Nanobody binding to a bacterial DUF4333 domain-containing protein

The site on this bacterial DUF4333 domain-containing protein posed a mixed chemical problem. A helix presented two methionines and a phenylalanine alongside a glutamate and an arginine, with a loop and a strand beyond it. A binder had to cover the nonpolar side chains while accommodating their polar neighbours. All structures and binding effects described here were computed, and experiments would be needed to confirm them.

Target sequence: MRFLAAMAVMFVMGSHAAAHEGKATAQGVTEMFATGEAMRLVPKGATVTDTTCKSIDVAADTRYQCTVTYSD

Starting nanobody (VHH): EVQLVESGGGLVQPGGSLTLSCAASGSTSDIEFMAWYRQAPGKKRELVAGIFGVVHTLYMDSVKGRFTISRDNAKNSVYLQMNSLRAEDTAVYYCAAILRRGSEEYEYWGQGTLVTVSS

Here is the predicted structure of the unmutated complex.
Amino acid sequence: MRFLAAMAVMFVMGSHAAAHEGKATAQGVTEMFATGEAMRLVPKGATVTDTTCKSIDVAADTRYQCTVTYSD
Amino acid sequence: EVQLVESGGGLVQPGGSLTLSCAASGSTSDIEFMAWYRQAPGKKRELVAGIFGVVHTLYMDSVKGRFTISRDNAKNSVYLQMNSLRAEDTAVYYCAAILRRGSEEYEYWGQGTLVTVSS
């Protein structure tokens, strides 16, 4: 097995050598708030390639969960 | 409690440049994240660029390399420098901010400023 060690080595290829896509997810009272909180988790210098939000109904309240997809 | 006022929109030719400004007033010390969004007719409002603190900048791929977001804490202002403008950049641009006070979460939006890129 073999491949697990190789995957770790591939990570060492400069952490930015391969097309690395990351996702950051956060919640908030609005889509904009949740997006801002998710962006807090994005690495400095990364390019945001997508933002997707969905509503979450919790009892009588609506909250939003937003995922930011980024490439570094 | 927080008011955001955009300025700097206007009509510009393709390839031109424009600087948008967003002045924040009120209880601004708790603002952590500010962003520029834009909305073209018939389309959803989309993120353009964001800034967390003073140095952590983020850009949508379509504007990276052409637009620069910056923040001047002394003036409580955020700017969007737009270069190499294209027709598809035509939209109403909105300044946005979020802040947290204890467990309370707030978001604020400006009224928008129109940018038209047309020859």

Residues are numbered sequentially along each chain, not by an antibody scheme. At the start, binder Y37, A96, I98, E107 and W109 surrounded target M32, while binder I98 and E105 met target F33. The binder's own F33, in CDR1, rested on the helix, and CDR2 reached toward the loop and strand. Binder E32 and R100 formed salt bridges with target R40 and E37, respectively. This design was the first running best.

1. The R100E/E107L variant was predicted to bind the target worse. In CDR3, R100 had paired with target E37, though close to target R40, and E107 had hydrogen-bonded to target T30. The variant could not be placed reliably on the target. Putting a negative charge near E37 and removing a hydrogen-bond acceptor were both plausible costs.

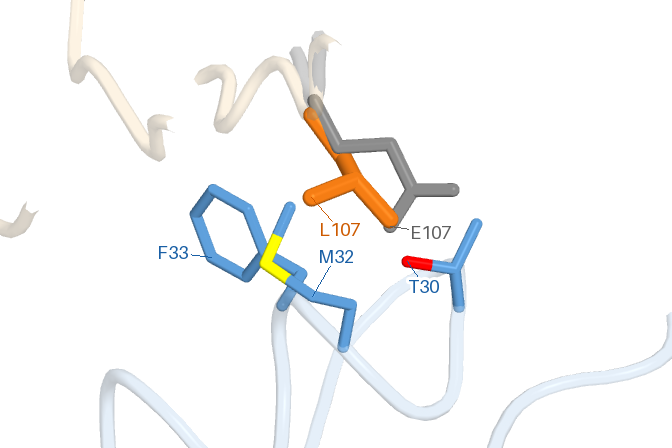
E107L near target T30, M32 and F33, overlaid on the earlier pose, with the old side chain gray, the new one orange and target residues blue. Throughout, dashed lines are the polar contacts of just the one model drawn; the discussion ignores those that don't recur across predictions.

2. With E32D/T57V in place, predicted binding stayed about level. The shorter D32 in CDR1 retained the salt bridge to target R40, suggesting that either acid could serve. In CDR2, T57 had made no consistent contact, and V57 only grazed target M39 and V48. Neither mutation was kept.

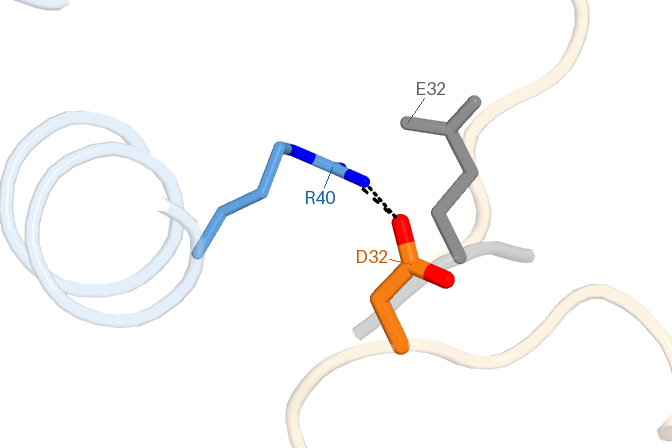
E32D beside target R40.

3. Introduced into the running best, F33I/T57H produced a loss in computed binding. Binder F33 had lain against target G36 and M39, while T57 had no stable partner. No dependable complex emerged. Glycine leaves an open patch on a helix, which a flat ring may have covered better than branched isoleucine, although H57 could also have contributed.

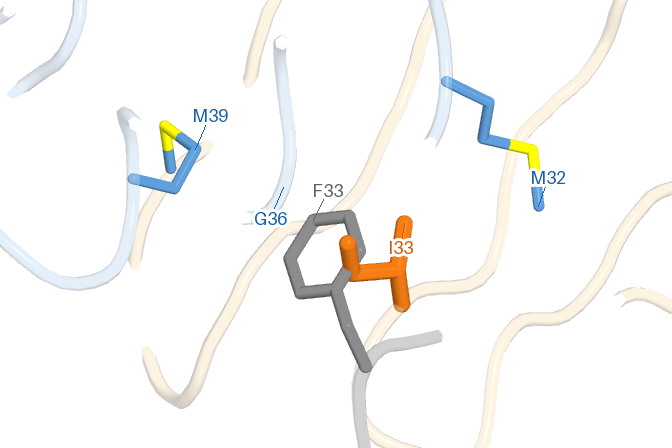
F33I with target M32, G36 and M39.

4. The I98F/E105M variant was expected to bind worse. Binder I98 had touched target M32 and F33, and E105 had also leaned on that phenylalanine. The new contacts were uncertain. Nonpolar replacements were not enough to improve this nonpolar patch, perhaps because a ring at position 98 crowded it.

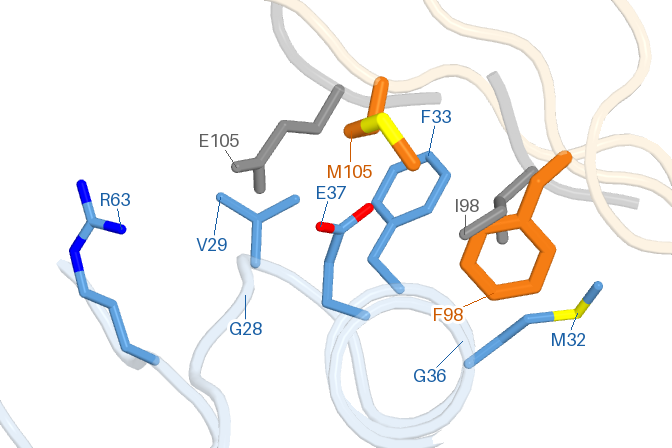
I98F/E105M around target M32, F33, G36 and E37.

5. With F52T/H56N in place, modelled binding rose. In CDR2, F52 had rested on target R40, whereas the smaller T52 met target M39, and binder E32 gained packing against R40. H56 had simply touched target V42, but N56 hydrogen-bonded to the backbone of target V42, P43 and G45. An amide can both donate and accept hydrogen bonds, which probably suited this loop, though the two mutations' shares were not separated. The variant became the running best.

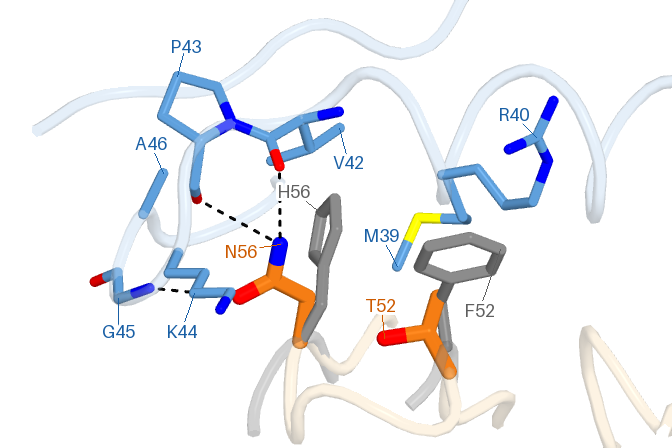
F52T/H56N near target M39, R40, V42, P43 and G45, with the old binder overlaid on the new pose.

6. Introduced into the running best, N56W/T57I produced a large loss in predicted binding. Tryptophan replaced the amide that had bonded to the target loop, and isoleucine replaced a threonine that only brushed target M39 and V48. The binding geometry was unresolved, but lost hydrogen bonds and added bulk were likely causes.

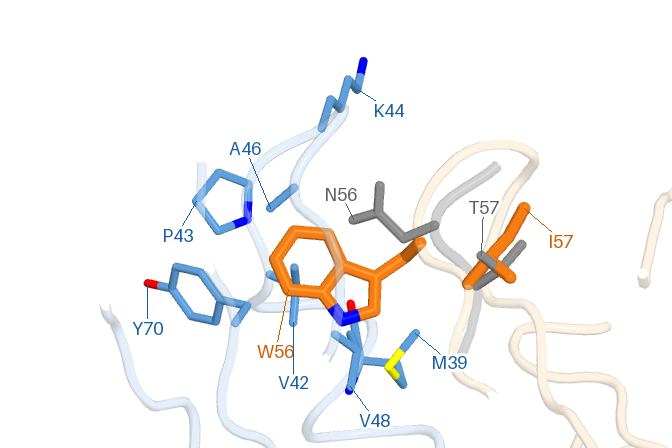
N56W/T57I overlaid on the earlier pose, near target M39, V42, P43 and V48.

7. The N56V/T57D variant was predicted to bind far worse. Valine's side chain could make none of the hydrogen bonds of N56, and D57 would have brought a charge near nonpolar target M39 and V48. No reliable placement was found. Losses with both a small and a large residue at position 56 pointed to the amide's importance, although position 57 changed each time.

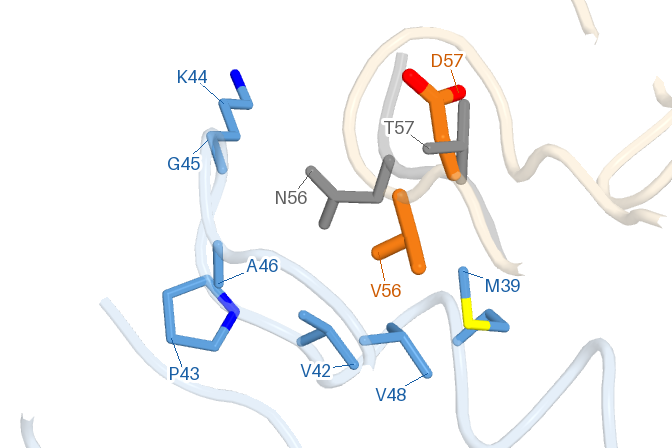
N56V/T57D overlaid on the earlier pose, near target M39, V42, P43, G45 and V48.

8. With V55G/E105P in place, computed binding rose. Binder position 55 made no lasting contact before or after, and P105 lay against target F33 as E105 had. Elsewhere, binder F33 and A35 gained contact with target M32 and binder E107 with target F33, while binder I98 lost contact with target G36. Glycine frees a backbone and proline restricts it, so the gain may have come from reshaped loops. Both mutations joined F52T/H56N in the running best.

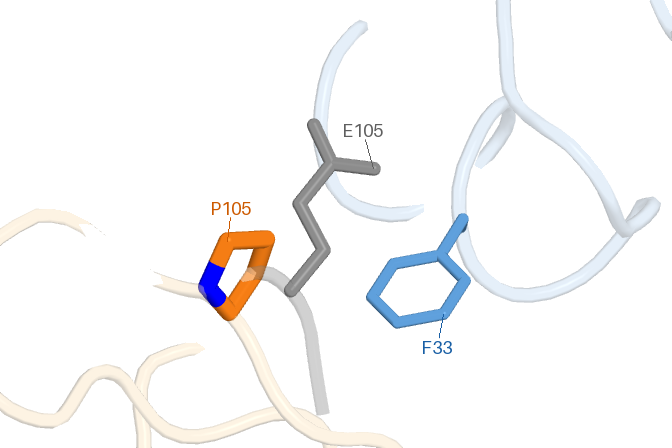
E105P beside target F33, with the old binder overlaid on the new pose.

9. Added to the running best, F33R/V54I produced a large loss in modelled binding. Binder F33 had by then spanned target M32, T35, G36 and M39, and V54 in CDR2 had touched target K44. The new contacts could not be established. Exchanging a ring for a flexible cation on this uncharged patch seemed a likelier cause than the conservative V54I.

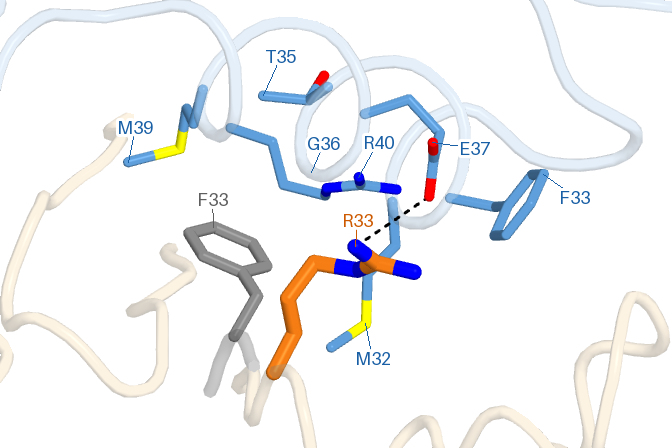
F33R among target M32, T35, G36, M39 and R40.

10. The F33Q/T52E variant was expected to bind far worse. Both original residues had touched target M39, and the variant had no well-defined position on the target. Glutamine probably covered the helix less well than the ring, and glutamate may have been costly to bury beside methionine.

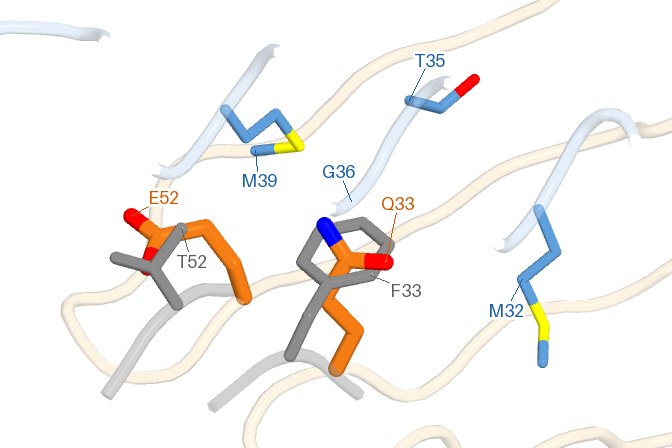
F33Q/T52E with target M32, T35, G36 and M39.

11. With P105T/E107W in place, predicted binding fell sharply. Binder P105 had met target F33, while E107 had hydrogen-bonded to target T30 and lain along target M32 and F33. No trustworthy structure resulted. Losing proline's rigidity, losing the hydrogen bond or forcing in a bulky indole could each have mattered.

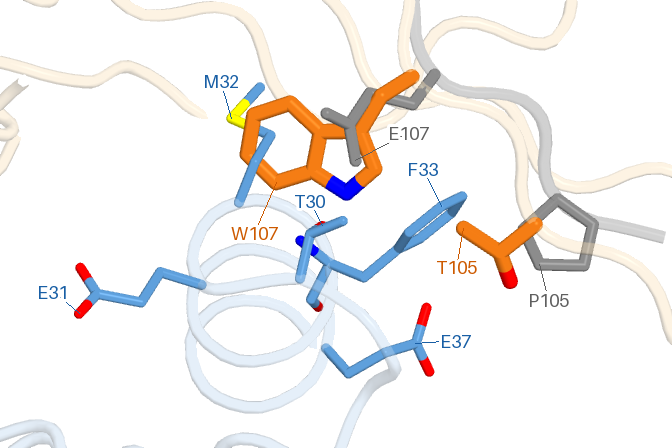
P105T/E107W overlaid on the earlier pose, near target T30, M32 and F33.

12. Introduced into the running best, F33Y/T52F produced a large loss in computed binding. Y33 kept contact with target M32 and G36 but lost T35 and M39. The restored F52 touched target R40 as well as M39. Binder A35 also parted from target M32, and binder V54 from target K44. The two rings may have competed for room around M39 and shifted the binder.

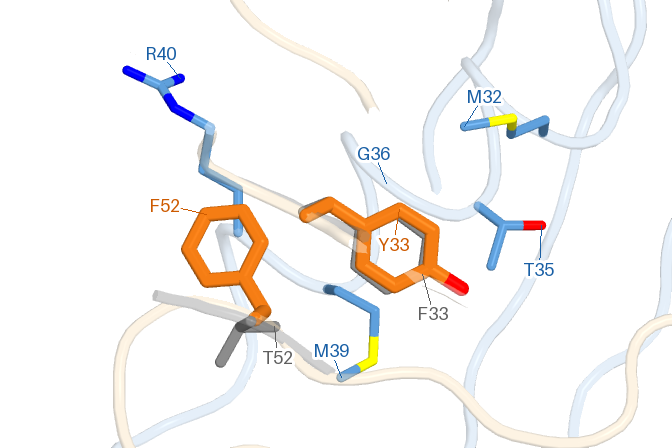
F33Y/T52F with target M32, T35, G36, M39 and R40.

13. The F33D/A96L variant was predicted to bind far worse. Aspartate replaced the ring covering the helix with a short charged group, while leucine enlarged a CDR3 residue that had already touched target M32. The resulting arrangement was uncertain, so poor coverage and crowding remained possible explanations.

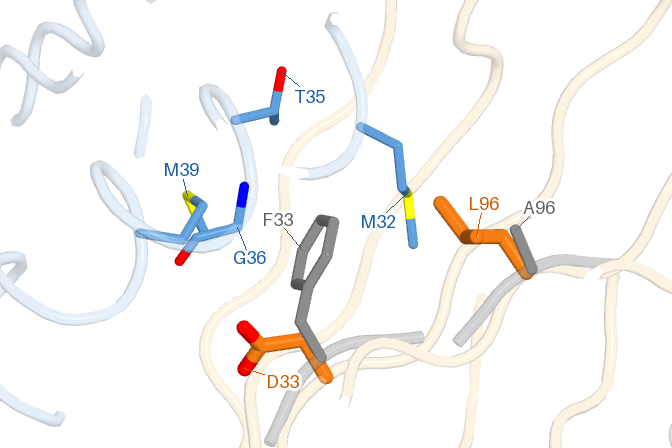
F33D/A96L overlaid on the earlier pose, near target M32, T35, G36 and M39.

14. With T52F/P105Y in place, modelled binding fell steeply. Compact residues against target M39 and F33, respectively, gave way to large rings, and no convincing complex formed. This second loss involving T52F suggested that position 52 needed to stay small, though removing the proline may also have hurt.

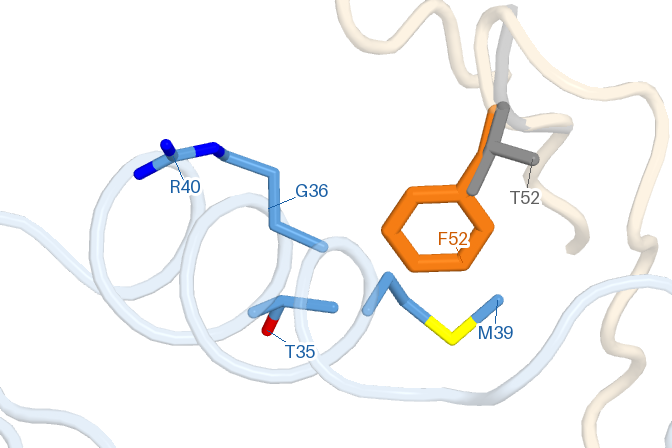
T52F overlaid on the earlier pose, near target T35, G36, M39 and R40.

15. Added to the running best, D30G/L58Q produced a large loss in predicted binding. Binder D30 in CDR1 had no regular target partner, while L58 in CDR2 had rested against target M39 and V48. The variant's contacts were undetermined, and the old ones did not settle the cause. Glutamine may have fitted poorly, or glycine may have loosened CDR1.

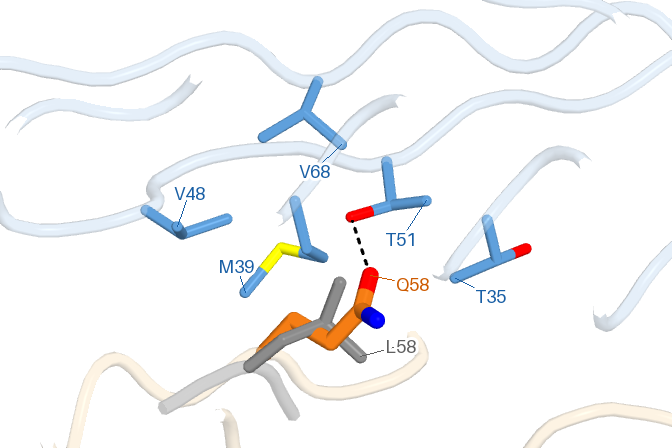
L58Q near target M39, V48 and T51.

16. The F33Y/L58N variant was predicted to bind better. Y33 preserved the ring's contacts with target M32, T35, G36 and M39. N58 retained leucine's contacts with target M39 and V48 and added a hydrogen bond to target T51. Asparagine is closer to leucine in shape than glutamine is, which may have let it fit while reaching a polar partner. Neither mutation was tested alone, but tyrosine appeared compatible with the helix when binder position 52 was threonine. Both were kept.

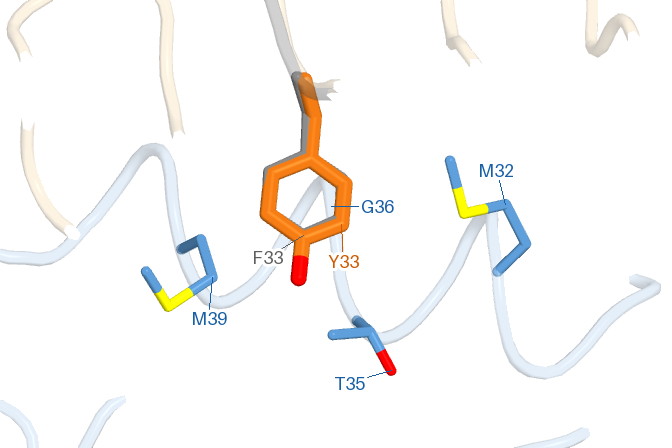
F33Y with target M32, T35, G36 and M39.

The best design overall carried F33Y/F52T/V55G/H56N/L58N/E105P. It was predicted to bind far better than the starting nanobody, with moderate confidence in the modelled interface.

Final sequence: EVQLVESGGGLVQPGGSLTLSCAASGSTSDIEYMAWYRQAPGKKRELVAGITGVGNTNYMDSVKGRFTISRDNAKNSVYLQMNSLRAEDTAVYYCAAILRRGSEPYEYWGQGTLVTVSS

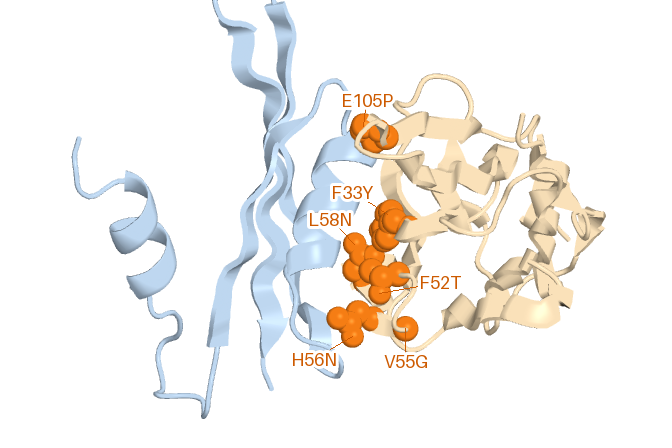
The final complex, with the target pale blue, the binder pale orange and side chains that differ from the start shown as orange spheres.

The predictions favored an aromatic ring at binder position 33, lying over target G36 between M32 and M39, with a small threonine at position 52. They favored short amides in CDR2: N56 for the target loop's backbone, and N58 for target M39, V48 and T51. Binder G55 and P105 were favored as a pair, possibly for loop shape. The best model kept target M32 enclosed by binder Y33, A35, Y37, A96, I98, E107 and W109, and target F33 covered by binder I98, P105 and E107. It also retained polar links from binder E32, R100 and E107 to target R40, E37 and T30, respectively. Because mutations came in pairs, the warnings were less specific, but the predictions argued against nonaromatic residues at binder position 33, nonpolar replacements for N56 or E107, and extra bulk at positions 52, 96 and 98.